# Side-chain requirements of an antibody Fv against malonate semialdehyde decarboxylase

A helical lysine flanked by acidic neighbours was the most distinctive residue of the site on bacterial malonate semialdehyde decarboxylase. Every structure and binding effect described here was predicted by computation, not measured.

Target sequence: MTEGRSDKEIKNIMDTVQDCSVEAFSVPIRDRYQIVTEHKPGRMILLDTGLGFERSEEAIVIQVFTSPRATINKNKFYKLLSKKLQENCNLDPKDLLISVMTNTDVDWSFGFGETQYLSGELPKDDKS

Starting Fv: VH: QVQLQESGAEVMKPGASVKISCKATGYVFTKSAVEWMKQRPGGGLEYIGEIKPRYGHTYYNEKFKGKATFTADTSSNTAYMQLSSLTSEDSAVYYCARWDEEEEYWGQGTTLTVSS VL: DIELTQSPATLSVTPGDSVSLSCRASQSIRDHLHWYQQKSHEPPRLLIKYATELASGIPSRFSGSGSGTDFTLSINSVETEDFGMYFCGQDYRVQSTFGGGTKLEIK

The predicted pose of the binder on its target:
């Protein structure tokens, strides 16, 4: 996101994104890993790919790394996130860009150099 | 220190318009939204809406759309709320407020009296 | 709109008593609930932010608890300066809302 949001606004964005992830992907409440990056003015160039709209200076990009998710759950996530960020944060839907990058259970190590999904310390992801 | 100084009390006739100011000192004015609240005598607090001074983005409570209009002047670090088509229902104390990450700061309040 | 219901409407106590004030939200607001004190002819003053965090300069006899929909403000050993109105407010949504208030008065 571009610099200029208060920590209060950023907290509300982060909480909203987590709530949407829990609802759309059925993740455990403690499955929360979020990194906010702020960029100086002019360091985010977000066009429309010819879709016919302009973004404001309030535009945000949400990048999600997740195990495989069904198309229906991804679509639910996009719609829910757009709605909830508008309701909670006054974010115009045109200012929300979402990208989902799919990986697998073996692509995660949560600490100690271990693969907790393979060791059985964590249940394998529900792909519903 | 953070301070929000509102303009003084106003006595207005029905049908008029009034512009209430909120001058900010002691923080980066463009860092956070300026919120506006209404409090009628003996009543609770109502959120009117907010303005983010950096780009002038506004949000209005549906109840106050068409009644309240927000502007901000970043050169003078002052937020404004204009109330139009005044009625006796607009008689209230109006507050501006803003958050930093640790505290919320309120103006001293502007008393508006609308009478014939 | 998220409604905040405060109870009781009025609480009459003697200095030295301990009290609890309730605020209930019509839907989950996580920890985005704030408590305010308002004395006559003054603006509201922030007491508790984010349900449990004491605001700067607020005495430790004030505390907050709760999350989701049920929230409590506690005052341990009420002092004479504590009498006045208490409001809860939420900003989980951009459309902020406030409770109707609890009046803390001397018995």

Binder residues are marked HC (heavy chain) or LC (light chain) and numbered sequentially along each chain; unmarked residues belong to the target. Initially that lysine, Lys8, lay against HC Trp99 and paired with LC Asp91. Each mutant was compared with the reference, the best design up to that point.

## 1. Substitutions in CDR-H2, L1 and L2

Computed against the starting reference, HC His57→Lys/LC Arg30→Thr/LC Glu53→Gln was strongly negative for binding. HC His57 had rested on Glu58, LC Arg30 had formed salt bridges with Asp15 and Asp19, and LC Glu53 had lacked a stable partner. The mutant could not be placed reliably, leaving the cause unresolved.

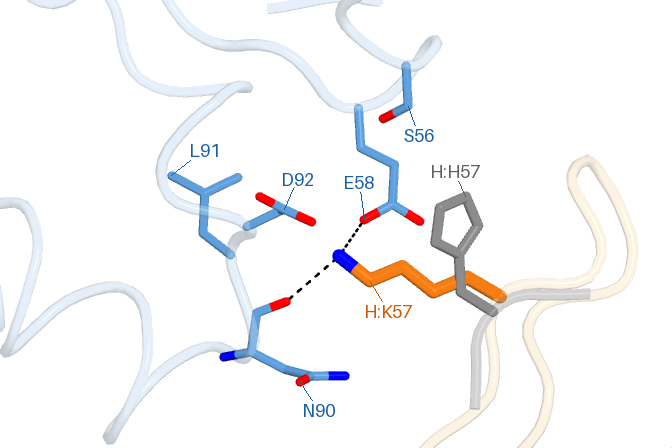
HC His57→Lys near Glu58 and Asn90, with the old side chain gray, the new one orange and target residues blue. These views use one predicted model apiece and draw its polar contacts as dashes; the text counts only contacts that most of the models share.

## 2. An aromatic in CDR-H1

Here HC Lys31→Tyr was examined, and predicted binding was essentially unaffected. The lysine had only grazed the region around Gly4. Tyrosine packed against that glycine without evident benefit and was not retained.

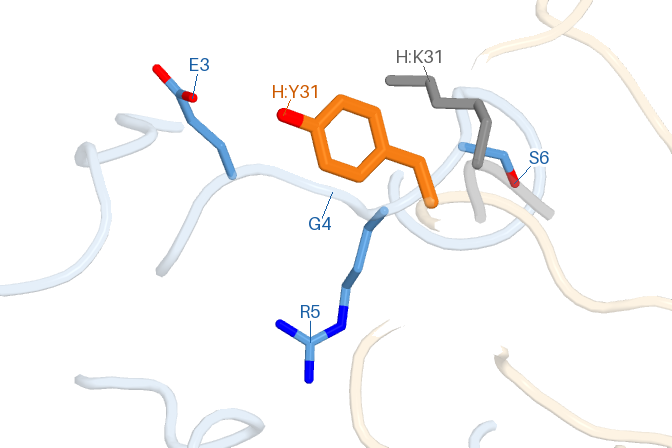
HC Lys31→Tyr beside Glu3, Gly4, Arg5 and Ser6.

## 3. Smaller residues in CDR-H2, L1 and L3

According to the prediction, HC Tyr59→Asp/LC Arg30→Gln/LC Tyr92→Ser bound far worse than the reference. It removed the rings lying against Asn90 and Asn88, along with the positive charge facing Asp15 and Asp19. No dependable complex emerged, and these losses could not be weighed separately.

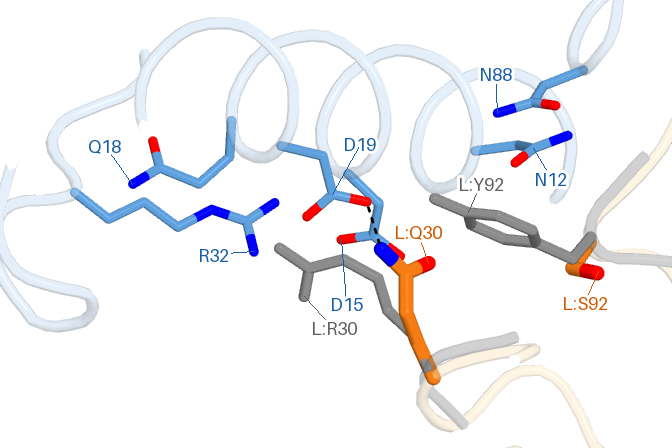
LC Arg30→Gln/LC Tyr92→Ser near Asp15, Asp19 and Asn88.

## 4. Acid to amide in CDR-L1

Engineered into the reference, LC Asp31→Gln greatly loosened predicted binding. The aspartate had paired with Lys11 despite sitting near the like-charged Asp15. That attraction probably outweighed the repulsion, although the mutant's own contacts were uncertain.

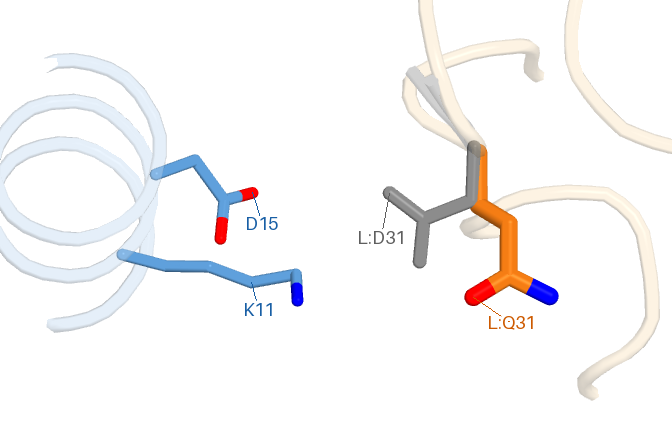
LC Asp31→Gln with Lys11 and Asp15.

## 5. The CDR-L1 histidine

Relative to the reference, LC His32→Asn was computed to be negative for binding. Histidine had leaned on Asn12 and hydrogen-bonded to Asp15. The shorter asparagine may have been unable to do both, but no trustworthy geometry was available to confirm this.

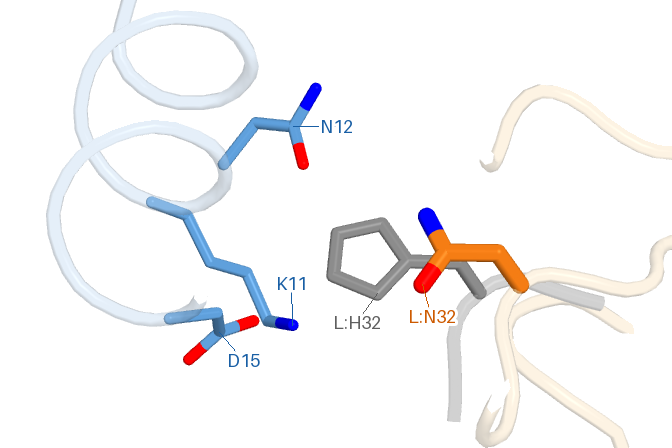
LC His32→Asn beside Lys11, Asn12 and Asp15.

## 6. Ring size in CDR-L3

When LC Tyr92→Trp was examined, predicted binding was enhanced. Tyrosine had hydrogen-bonded to Asp19 and touched Asn88. Tryptophan gave up that bond, but spread across Asn12, Asp15, Thr16 and Asn88 and made a backbone hydrogen bond to Asn12. The broader indole probably fitted better across the neighbouring helices. This mutant became the reference.

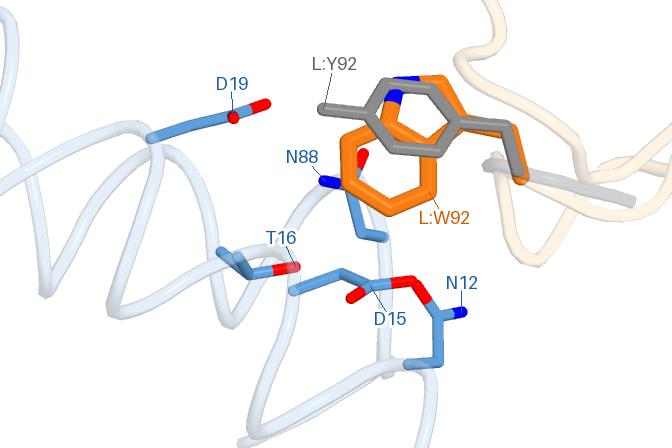
LC Tyr92→Trp among Asn12, Asp15, Thr16, Asp19 and Asn88.

## 7. An acid in CDR-L2

The LC Tyr50→Asp mutant was predicted to bind much like the reference. Packing against Lys11 gave way to a salt bridge with Lys8, while HC Arg54 left Gly4. Gains and losses apparently balanced, and the tyrosine stayed.

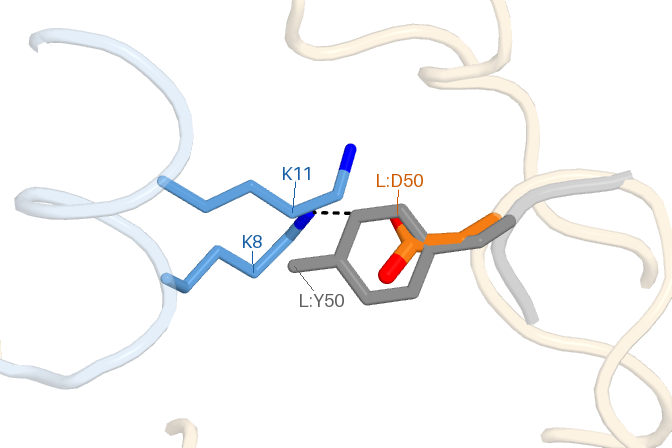
LC Tyr50→Asp with Lys8 and Lys11.

## 8. The CDR-H2 histidine

Introduced alone into the reference, HC His57→Lys tightened modelled binding. Histidine had touched and hydrogen-bonded to Glu58. Lysine formed a salt bridge there and also reached Asn90, packing against it and bonding to its backbone. A long, flexible cation plausibly suited the span between these loops. Other contacts shifted, including loss of the pairing between HC Glu35 and Lys8. The mutation was carried forward.

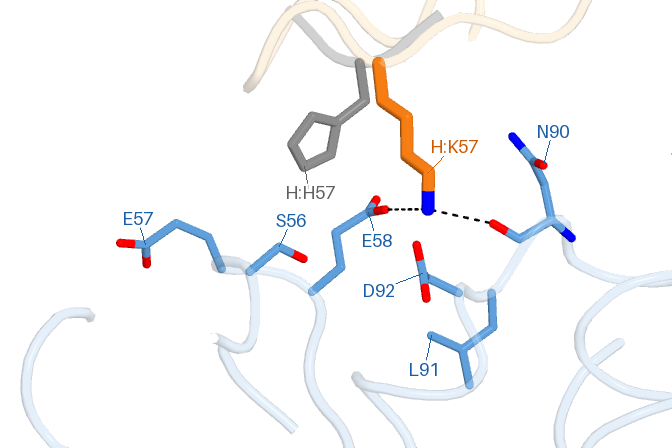
HC His57→Lys near Glu57, Glu58 and Asn90.

## 9. Exchanging rings and charges

Computed against the reference, HC Tyr55→Arg/LC Asp31→Tyr/LC Arg93→Tyr was negative for binding. The new CDR-H2 arginine paired with Glu57 and Glu58. However, LC Tyr31 contacted Asp15 in place of Lys11, and LC Tyr93 only brushed Glu87 and Asn88. Losing the LC salt bridges to Lys11 and Glu87 may have outweighed the HC gain.

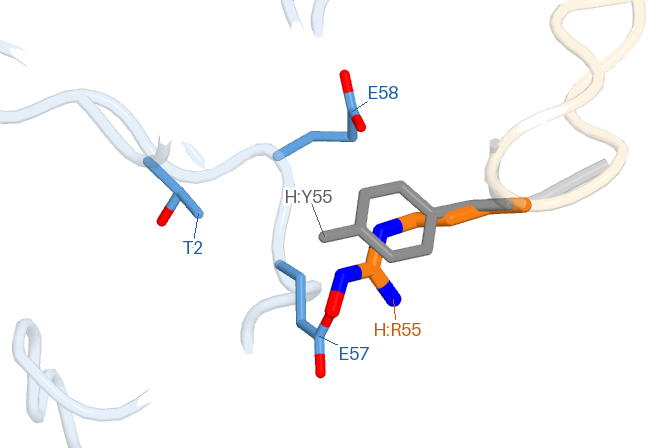
HC Tyr55→Arg beside Thr2, Glu57 and Glu58.

## 10. Substitutions in CDR-H2 and H3

Next, HC Tyr55→Leu/HC Asp100→Glu/HC Glu102→Gly was examined, and it enhanced predicted binding. Leucine kept the packing against Glu57 and Glu58, and HC position 100 still had no lasting contact. HC Gly102 made a backbone hydrogen bond to Asp7, perhaps because removing a carboxylate let the acidic loop approach. Elsewhere, HC Glu35 regained Lys8 and HC Arg54 paired with Glu57. All three mutations were kept, their individual contributions unknown.

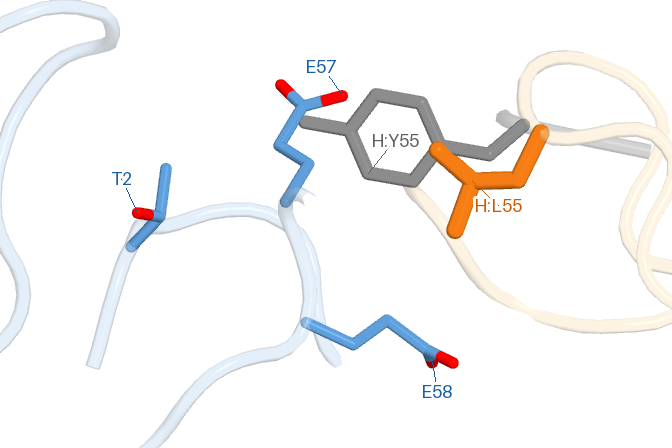
HC Tyr55→Leu beside Thr2, Glu57 and Glu58.

## 11. Leucine in CDR-L3

According to the prediction, LC Val94→Leu bound far worse than the reference. Leucine still touched Asn90, but valine's main-chain hydrogen bonds with the backbone of Glu87 and Asn88 disappeared, as did some CDR-H2 packing. The altered side-chain shape probably displaced the loop.

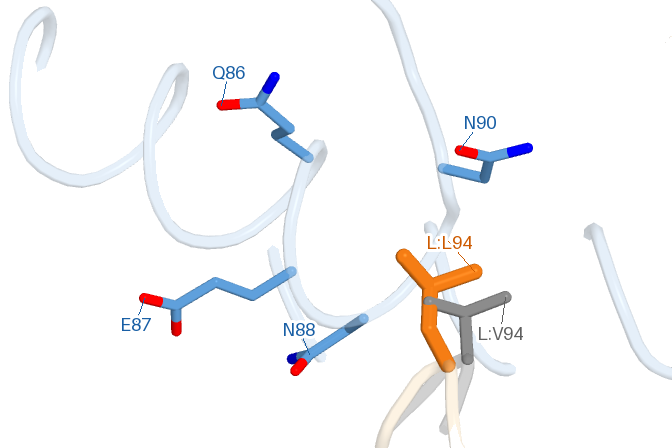
LC Val94→Leu with Gln86, Glu87, Asn88 and Asn90.

## 12. Threonine in CDR-H2

Built into the reference, HC Tyr59→Thr sharply loosened computed binding. A hydrogen bond to Asn90 replaced the ring's packing there, and HC Lys57 also ceased to lie against that residue. A small polar contact seemed a poor substitute for a broad aromatic face.

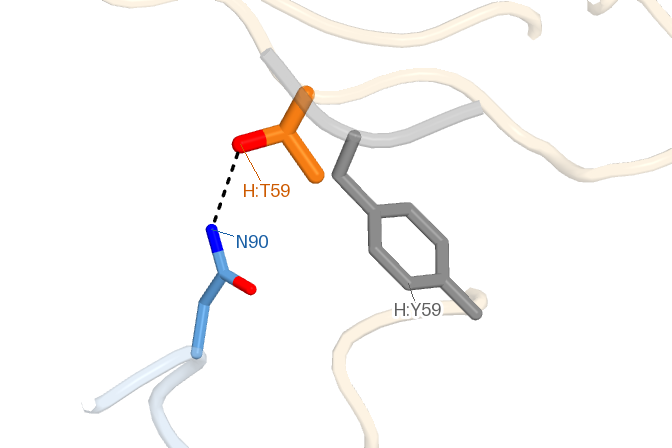
HC Tyr59→Thr next to Asn90.

## 13. Isoleucine in CDR-L3

Compared with the reference, LC Val94→Ile was flat for predicted binding. Isoleucine preserved both the Asn90 contact and the backbone bonds to Glu87 and Asn88. Like valine and unlike leucine, it branches at the β-carbon, which favors an extended backbone and may explain its tolerance. Valine was retained.

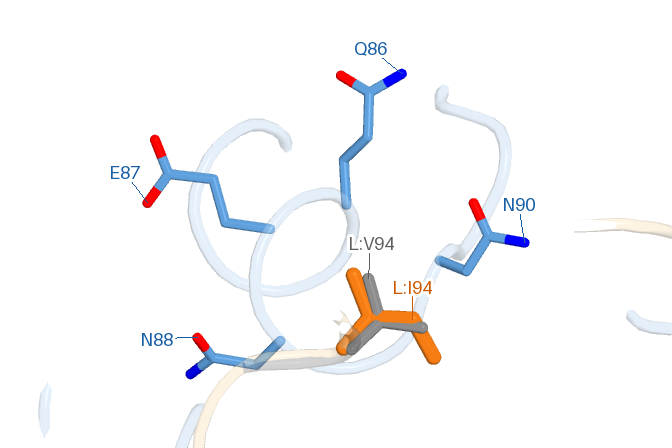
LC Val94→Ile with Gln86, Glu87, Asn88 and Asn90.

## 14. Conservative exchanges in CDR-H2, H3 and L3

Here HC Thr58→Ser/HC Glu101→Asp/LC Asp91→Glu was examined, and modelled binding was diminished. Both HC positions remained marginal to the interface. LC Glu91 touched Lys8 and bonded to Asn12 but lost aspartate's salt bridge, while LC Trp92 lost its bond to Asn12. The longer acid was thus a plausible cause, though it was not tested alone.

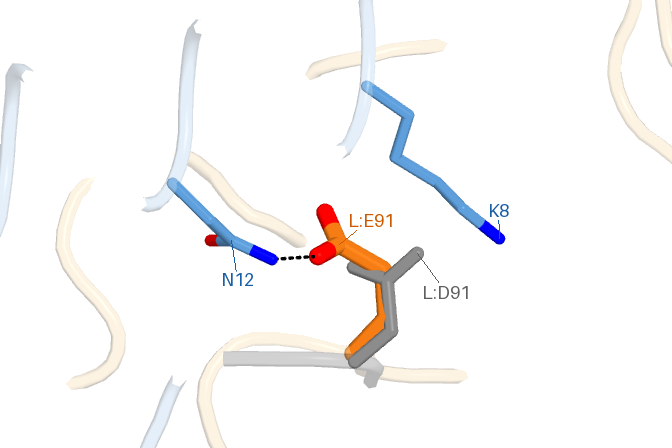
LC Asp91→Glu with Lys8 and Asn12.

## 15. Arginines and a tyrosine hydroxyl

The HC Arg54→Lys/LC Arg30→Asn/LC Tyr50→Phe mutant was predicted to bind about as well as the reference. HC Lys54 let go of Glu57, and LC Asn30 offered a hydrogen bond to Asp19 in place of arginine's salt bridges. LC Phe50 lay against Lys8 as well as Lys11. Either this packing compensated or those bridges mattered little; the reference was unchanged.

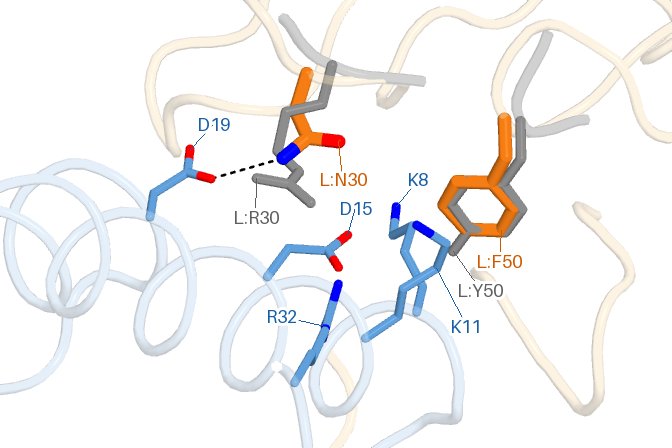
LC Arg30→Asn/LC Tyr50→Phe near Lys8, Lys11, Asp15 and Asp19.

## 16. Rings in CDR-H2, H3 and L3

Engineered into the reference, HC Leu55→Tyr/HC Glu104→His/LC Trp92→Tyr greatly loosened predicted binding. HC Tyr55 packed as leucine had, whereas LC Tyr92 recovered Asp19 but forfeited the indole's packing. HC His104 lost a glancing contact with Lys8, and the salt bridges of HC Glu35 and HC Arg54 vanished. The result was consistent with the earlier preference for tryptophan, without isolating it.

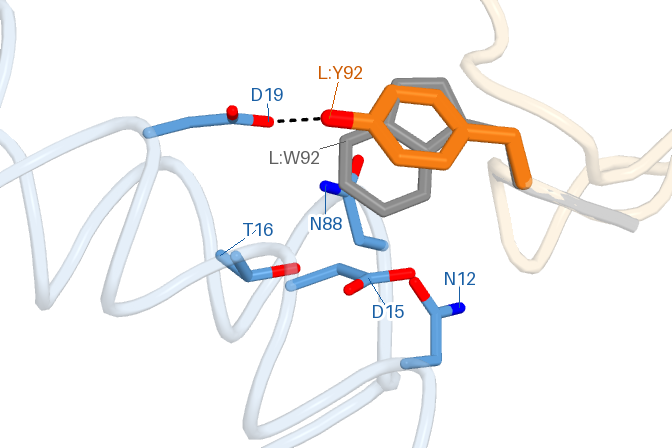
LC Trp92→Tyr among Asn12, Asp15, Thr16, Asp19 and Asn88.

## The resulting design and the target's preferences

The best design carried HC Tyr55→Leu/His57→Lys/Asp100→Glu/Glu102→Gly with LC Tyr92→Trp. It was predicted to bind far better than the starting Fv, through a confidently modelled interface.

Final Fv: VH: QVQLQESGAEVMKPGASVKISCKATGYVFTKSAVEWMKQRPGGGLEYIGEIKPRLGKTYYNEKFKGKATFTADTSSNTAYMQLSSLTSEDSAVYYCARWEEGEEYWGQGTTLTVSS VL: DIELTQSPATLSVTPGDSVSLSCRASQSIRDHLHWYQQKSHEPPRLLIKYATELASGIPSRFSGSGSGTDFTLSINSVETEDFGMYFCGQDWRVQSTFGGGTKLEIK

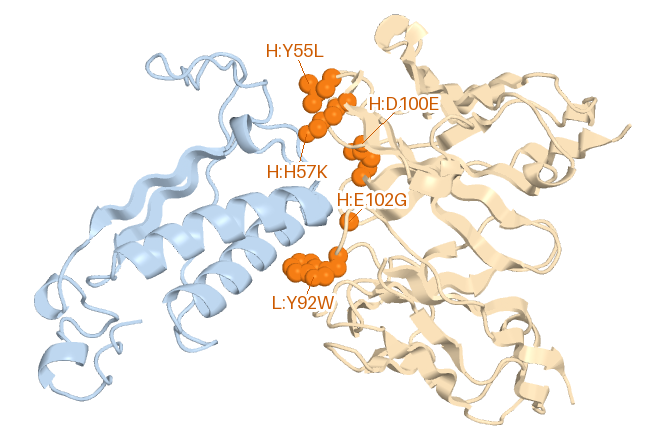
The final complex, with the target pale blue, the binder pale orange and side chains that differ from the start as orange spheres.

Along the helix bearing Lys8, the predictions favored aspartate at LC 31 opposite Lys11, histidine at LC 32 and tryptophan at LC 92. Lys8 itself was held by HC Glu35, HC Trp99 and LC Asp91. Around Glu58 and the stretch from Glu87 to Asn90, they favored a long cation at HC 57, an aromatic ring at HC 59 and a β-branched hydrophobic residue at LC 94. Support for LC Asp91, LC Arg93 and the retained changes at HC 55, 100 and 102 came only from combined mutants, while HC 31 and LC 50 tolerated substitution.

The changes to avoid, on these predictions, were neutralizing LC Asp31, shrinking LC His32 or HC Tyr59, and disturbing the backbone pairing at LC 94. New salt bridges did not reliably help; the single mutations that improved computed binding each let one side chain span separate segments of the target more fully.